# A nanobody against the helices of sigma-70

The target is the RNA polymerase subunit sigma-70 from an Oscillospiraceae bacterium, possibly just one domain of it.

Target sequence: MTKEKLMQLYYLNREIMNDTEELVELKIKARKSEGTRKNSEKEKIIAEHEARLVEKVRRCKRLRDEINEFIDGIEDSFTRQIIYYRYAKCMSWRKVAYMTGGGNTENGVRMAAARFLKKCEKGK

The binder is a nanobody of 118 residues, numbered sequentially along the chain rather than by an antibody scheme.

Starting sequence: QVQLVETGGGLVQPGGSLKLSCAASGSLSSYLDMGWYRQAPGKQRELVATMFISGVSGSEDSVKGRFTISRDNAKNTVYLQMNSLKPEDTAVYYCNAKRLDDVSPDYWGQGTQVTVSS

The site is a helical surface formed by two stretches of the target, roughly Ile16 to Lys32 and Glu50 to Lys61. Every structure and outcome here is computed, and none is measured. Each step changes the best design so far, called the parent, and is compared with it.

## CDR3 and CDR1

Q: The binder's Asp101, in CDR3, only brushes the target's Val54 and Arg58. What does D101I do?

A: The modelled interface deteriorates sharply, and the change is dropped. The variant has no dependable placement on the target. Such faint contacts hardly explain this, though a bulky, branched side chain may disturb the loop.

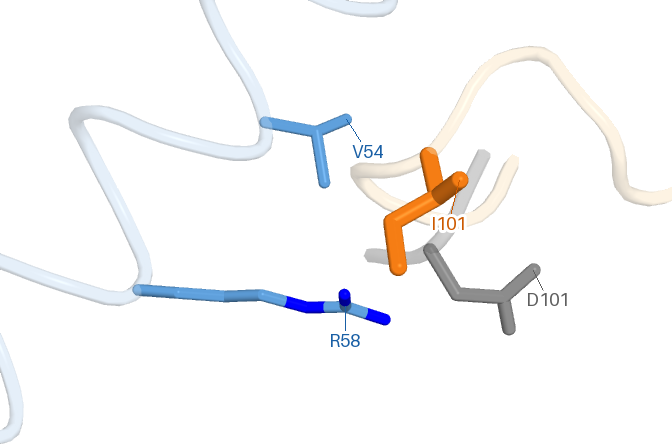
D101I beside the target's Val54 and Arg58, with the variant laid onto the parent's pose, the old side chain gray, the new one orange and target residues blue. Dashes in these pictures mark polar contacts in a single prediction; the description keeps to bonds found in a majority of the models.

Q: Val103, also in the binder's CDR3, makes no lasting contact with the target. How does V103P fare?

A: It is predicted to bind more tightly and becomes the parent. Pro103 packs against the target's Val54, and its ring probably also steadies the loop. Elsewhere, the binder's Asp33 now lies near the similarly charged target Glu50.

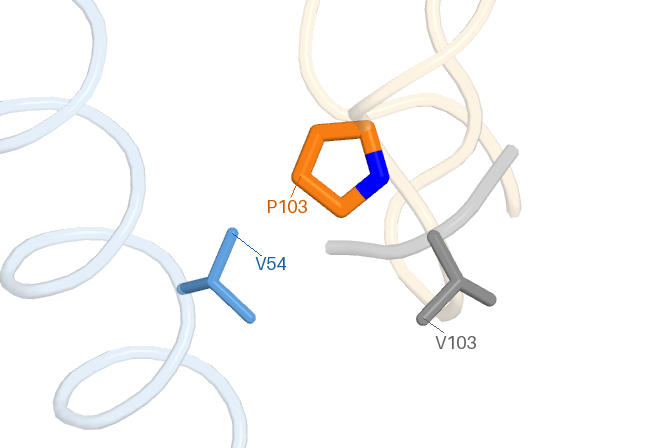
V103P beside the target's Val54, with the old binder laid onto the new pose.

Q: The binder's Ser29 makes a backbone hydrogen bond to the target's Lys61, Lys98 packs and forms a salt bridge with Glu50, and Leu100 rests on Val54 and Val57. What follows from S29N/K98N/L100W?

A: The predicted effect is strongly negative, so the parent stays. No convincing complex emerges. Asparagine cannot replace the charge that pairs with Glu50, a plausible cost, but these changes cannot be judged separately.

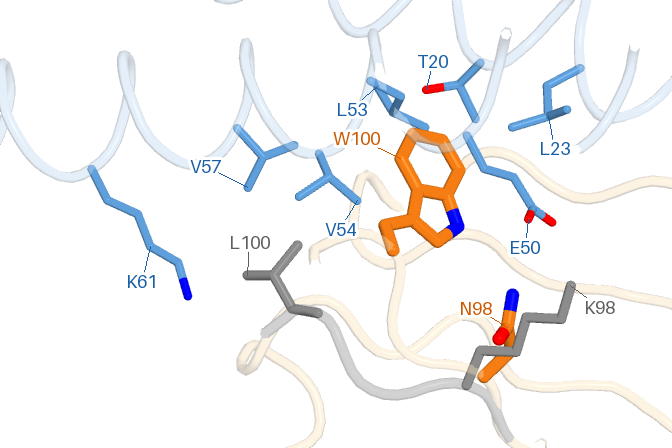
L100W and K98N laid onto the parent's pose, near target residues including Glu50, Val54 and Val57.

Q: The binder's Leu32, in CDR1, lies against the target's Glu50, Leu53 and Val54. In CDR2, Ser54 hydrogen-bonds to Thr20 and Ser57 grazes Val24. What about L32D/S54R/S57F?

A: This variant is expected to be a much weaker binder and is discarded. Its position on the target is uncertain. Aspartate would put a negative charge against hydrophobic side chains and Glu50, although either enlarged serine position could also be responsible.

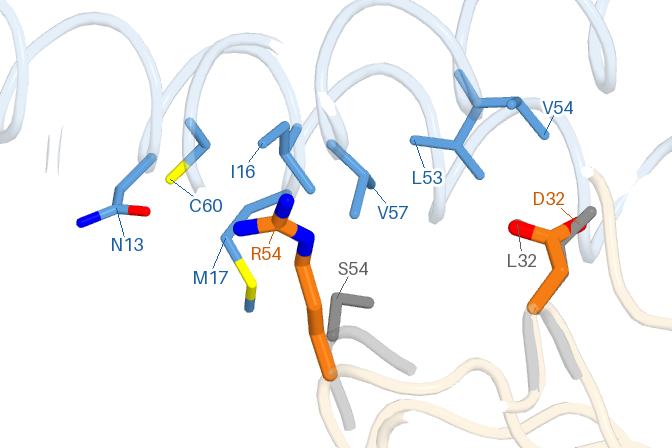
L32D and S54R laid onto the parent's pose, near target residues including Ile16, Met17, Leu53 and Val54.

Q: The binder's Asp33 forms a salt bridge with the target's Lys27 while sitting near Glu50. What happens with D33N?

A: Predicted binding is essentially unchanged, and the parent is kept. Asn33 only skims Lys27. Removing the charge gives up an attraction and a repulsion together, and they may roughly cancel.

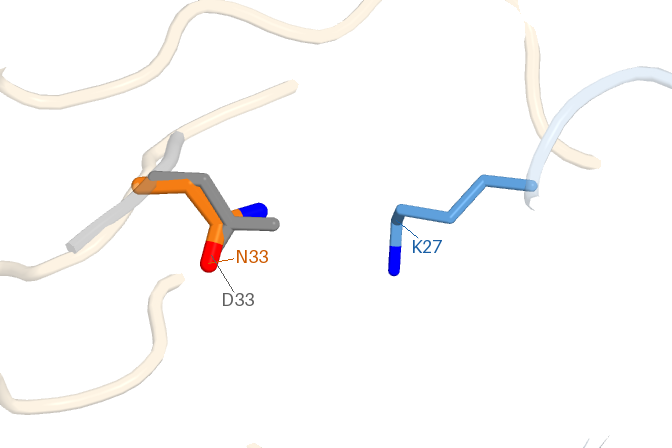
D33N beside the target's Lys27.

## CDR2 and its neighbouring loops

Q: The binder's Gly58, in CDR2, makes glancing contact with the target's Val24 and Ile28. What does G58L bring?

A: The modelled interface deteriorates greatly, and glycine stays. Leu58 does pack on Val24, Lys27 and Ile28, and the binder's Leu100 gains a backbone hydrogen bond to Arg58. However, the binder's Asp33 and Leu47 lose their hold on Lys27, and Phe52 leaves Leu53. The added bulk seems to displace established contacts.

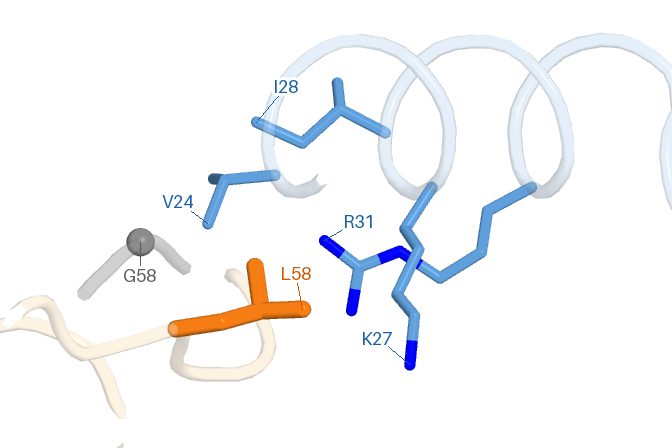
G58L among the target's Val24, Lys27, Ile28 and Arg31.

Q: The binder's Ile53 packs on the target's Val57, Leu100 covers Val54 and Val57, and Asp101 now makes a backbone hydrogen bond to Arg58. How does I53D/L100W/D101Q compare?

A: It is predicted to bind more weakly and is set aside. Trp100 keeps the leucine's partners, but Asp53 finds no stable contact and Gln101 scarcely reaches Arg58. The binder's Leu32 also slips off Val54, and Ser54 loses its bond to Thr20. Aspartate is a poor match for valine, which may be part of the cost.

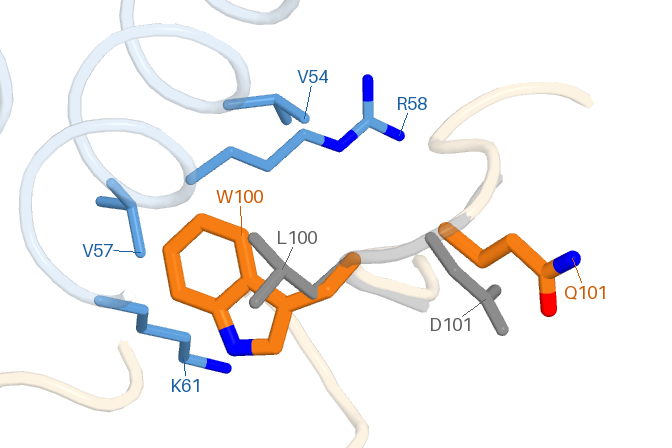
L100W and D101Q near the target's Val54, Val57, Arg58 and Lys61.

Q: The binder's Phe52 nestles among the target's Thr20, Leu23, Val24, Lys27 and Leu53, while Ile53 meets Val57 and Ser59 brushes Ile28. What comes of F52K/I53Y/S59M?

A: The predicted effect is heavily negative, and the parent stands. The binder no longer settles reliably on the target. Lysine in a largely hydrophobic patch, next to the positive Lys27, is a likely but unproven cause.

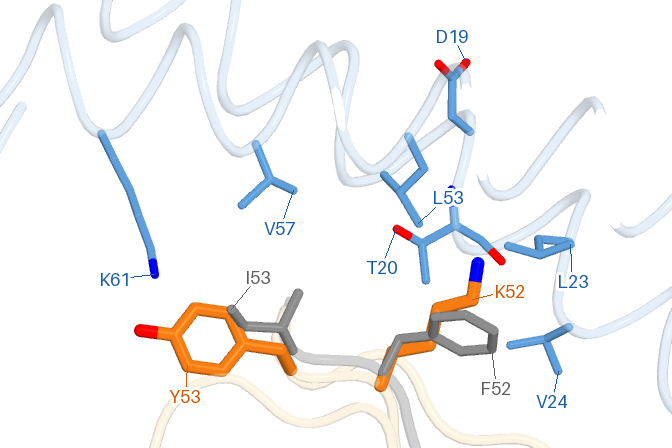
F52K and I53Y laid onto the parent's pose, near target residues including Leu23, Val24, Leu53 and Val57.

Q: The binder's Asp33 pairs with the target's Lys27, Val56 packs on Met17, Thr20 and Glu21, and Leu100 sits on Val54 and Val57. What is the result of D33Y/V56H/L100Y?

A: A far weaker binder is expected, and nothing is carried forward. The modelled placement is unreliable. Each change introduces a larger, aromatic side chain, so crowding is possible, though its source is unclear.

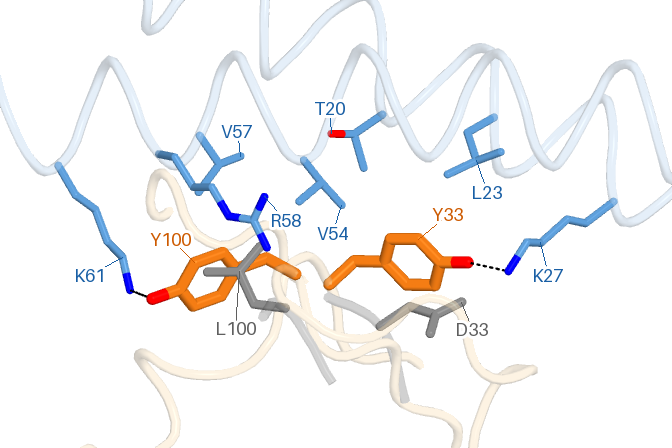
L100Y and D33Y near target residues including Lys27, Val54 and Val57.

Q: D33I/I53L/L100F alters the binder's salt bridge to the target's Lys27 and its packing on Val54 and Val57. How does it do?

A: The modelled interface deteriorates severely, leaving the parent in place. There is no trustworthy arrangement to inspect. Since Asn33 is tolerated, lost charge alone is an unlikely explanation, and the shapes of the new side chains may matter more.

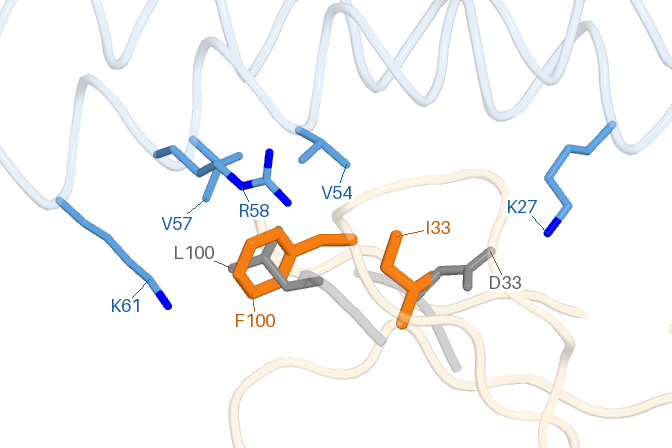
L100F and D33I laid onto the parent's pose, near target residues including Lys27, Val54 and Val57.

Q: The binder's Thr50, in CDR2, packs on the target's Val24. What does T50Q do?

A: The variant is predicted to bind much more weakly and is dropped. Gln50 packs on Lys27 and hydrogen-bonds to it, and the binder's Leu100 gains a backbone bond to Arg58. Yet the binder's Phe52 loses Lys27 and Leu32 loses Glu50. The longer side chain may win its bond at its neighbours' expense.

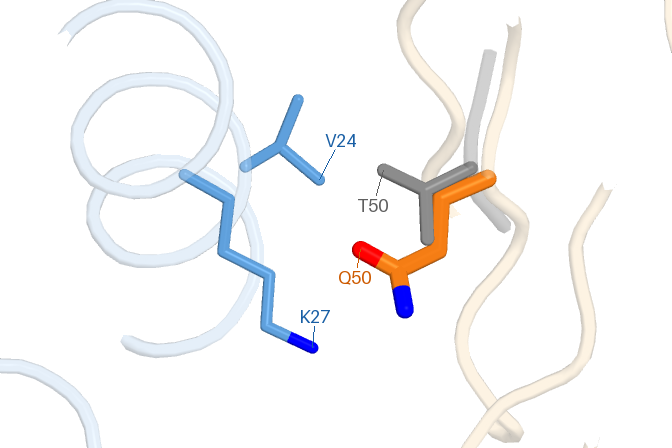
T50Q beside the target's Val24 and Lys27.

Q: The binder's Phe52 fills the patch around the target's Leu23 and Val24, Leu100 meets Val54 and Val57, and the Asp101 backbone bonds to Arg58. What about F52V/L100K/D101E?

A: The predicted effect is large and negative, so the parent remains. No clear binding mode appears. Valine probably cannot cover the area that the ring does, and Lys100 would approach the target's positive Lys61, but neither effect is isolated.

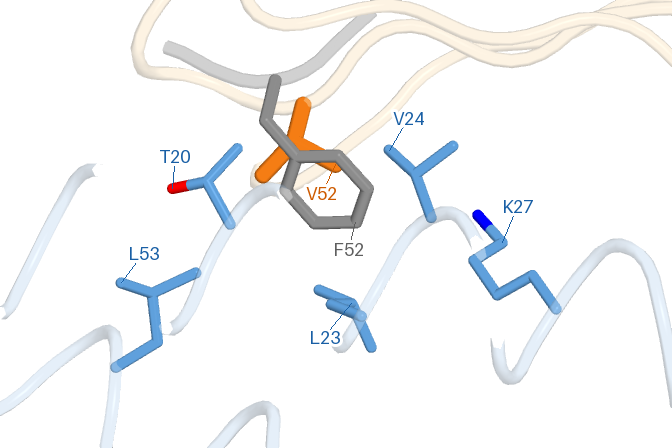
F52V among the target's Thr20, Leu23, Val24, Lys27 and Leu53.

Q: The binder's Asp33 lies between the target's Lys27 and Glu50, Phe52 occupies the patch around Leu23, and Ser54 hydrogen-bonds to Thr20. What follows from D33S/F52Y/S54T?

A: The modelled interface improves, and this design becomes the parent. Tyr52 keeps most of the ring's packing, leaves Leu53, and both packs on Glu50 and hydrogen-bonds to it. Thr54 retains the Thr20 bond while packing on Ile16, Met17 and Thr20. Ser33 only grazes Lys27, which the binder's Thr50 now packs against and hydrogen-bonds to, and framework Asp61 adds packing on Lys32.

An extra hydroxyl and an extra methyl seem to extend existing contacts, while the repulsion from Glu50 disappears. The credit belongs to the combination.

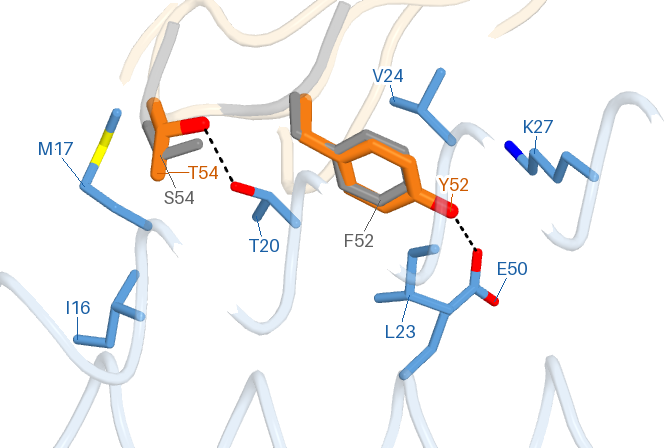
F52Y and S54T among target residues including Ile16, Met17, Thr20, Lys27 and Glu50.

## Around the target's Arg58 and Lys61

Q: The binder's Asp101 still hydrogen-bonds through its backbone to the target's Arg58. How does D101A fare?

A: The predicted effect is neutral, and the change is not adopted. Ala101 makes the same backbone bond, and the binder's Lys98 gains packing on Glu50. The acidic group looks dispensable here, suggesting that isoleucine's earlier trouble comes from its shape, though that was a different parent.

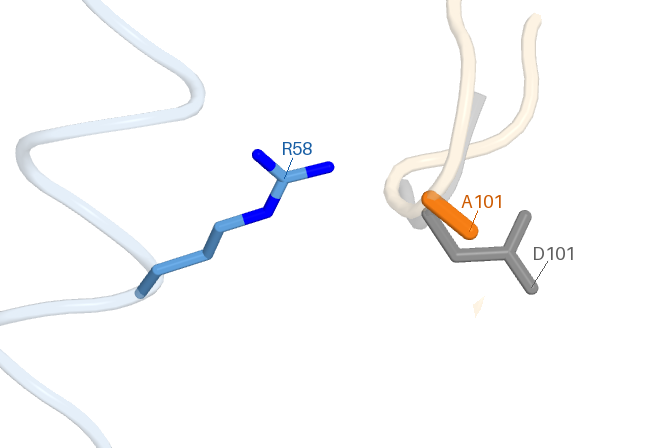
D101A beside the target's Arg58.

Q: In this parent, the binder's Ser29 makes only slight contact with the target's Lys61. What happens with S29G?

A: It is expected to bind about as well, and the parent is retained. Gly29 has the same marginal contact, so the serine side chain probably contributes little.

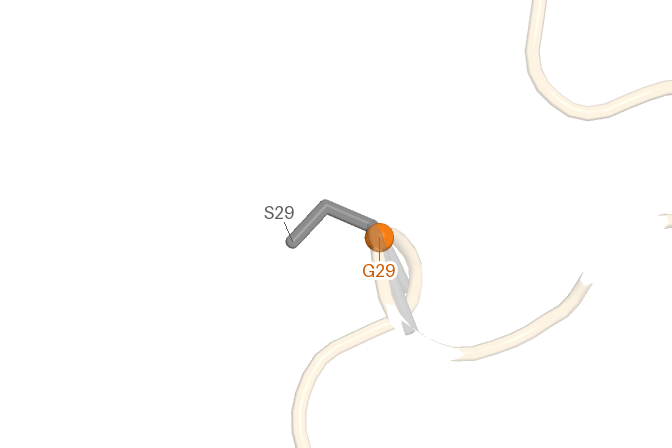
S29G, with no target residue close enough to be drawn.

Q: The binder's Thr50 packs on the target's Val24 and Lys27 and bonds to the latter, Gly58 brushes Val24 and Ile28, and Leu100 rests on Val57. What does T50V/G58Y/L100S do?

A: The modelled interface deteriorates markedly, and the variant is discarded. Val50 keeps only its Lys27 packing, Tyr58 presses on Val24, Lys27 and Ile28, and Ser100 hydrogen-bonds to Lys61. The binder's Ser29 and Lys98 gain contacts, but Tyr52 loses its bond to Glu50, Leu32 leaves Glu50, and Leu47 leaves Lys27. The resemblance to G58L suggests crowding, although the missing threonine hydroxyl may count too.

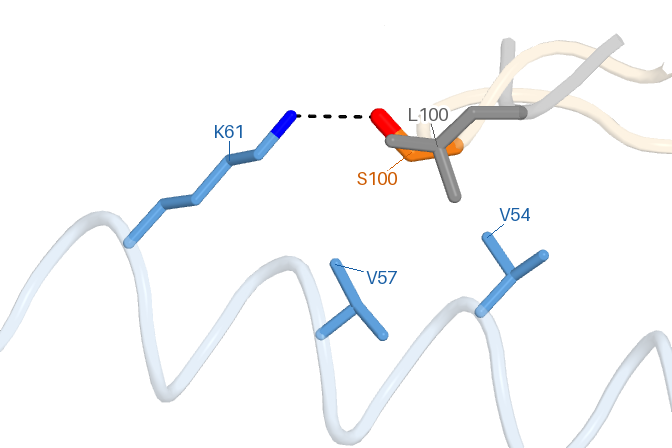
L100S near the target's Val54, Val57 and Lys61.

Q: The binder's Leu100 packs on the target's Val57. What does L100D do by itself?

A: Predicted binding stays about level, and the parent stays too. Asp100 trades that packing for a salt bridge with Lys61. The binder's Ser29 gains a backbone bond to Lys61 and Lys98 packs on Glu50, while Val56 loses Met17 and Glu46 nears the similarly charged target Glu34. These gains and losses appear to balance.

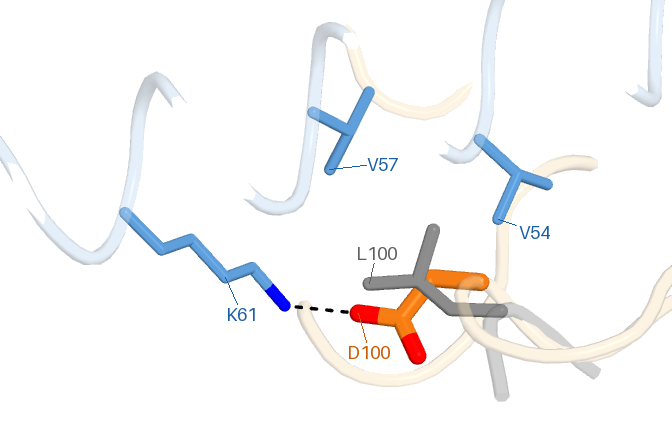
L100D near the target's Val54, Val57 and Lys61.

## What this target wants

The best design carries D33S/F52Y/S54T/V103P. It is predicted to bind far more tightly than the starting nanobody, with moderate confidence in the modelled interface.

Final sequence: QVQLVETGGGLVQPGGSLKLSCAASGSLSSYLSMGWYRQAPGKQRELVATMYITGVSGSEDSVKGRFTISRDNAKNTVYLQMNSLKPEDTAVYYCNAKRLDDPSPDYWGQGTQVTVSS

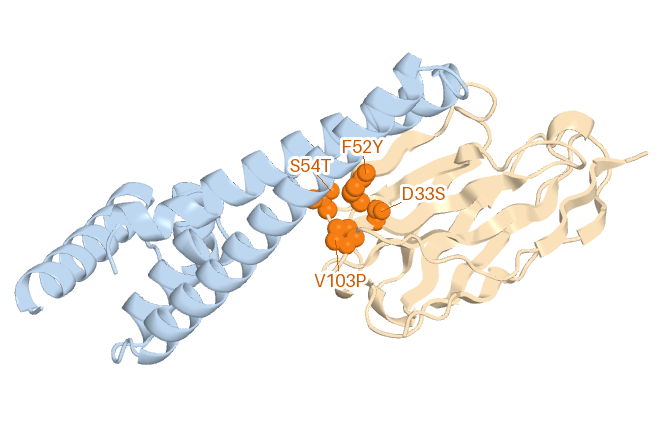
The final complex, with the target pale blue, the binder pale orange and the side chains that differ from the start as orange spheres.

The predictions favor an aromatic ring at binder position 52, with tyrosine covering the target's Leu23 and Val24 and reaching Glu50. Around it they favor compact threonines at 50 and 54, which both pack and hydrogen-bond, and a small, neutral polar residue at 33. Proline suits position 103, against the target's Val54.

The binder's hydrophobic Leu32, Leu47 and Val56 complete the modelled packing. Its Lys98 pairs with the target's Glu50, framework Glu46 and Glu60 with Arg31, and Asp61 with Lys32, though none of these binder residues is tested alone. The edge is more permissive: glycine at 29, aspartate at 100 and alanine at 101 each leave predicted binding about the same.

The predictions argue against bulk at binder position 58, glutamine at 50 and isoleucine at 101. Less certainly, because the changes come in groups, they discourage charges at 32, 52 and 53, a small side chain at 52 and large hydrophobic ones at 33. On this surface, they favor new contacts that leave the packing around the target's Lys27 and Glu50 intact.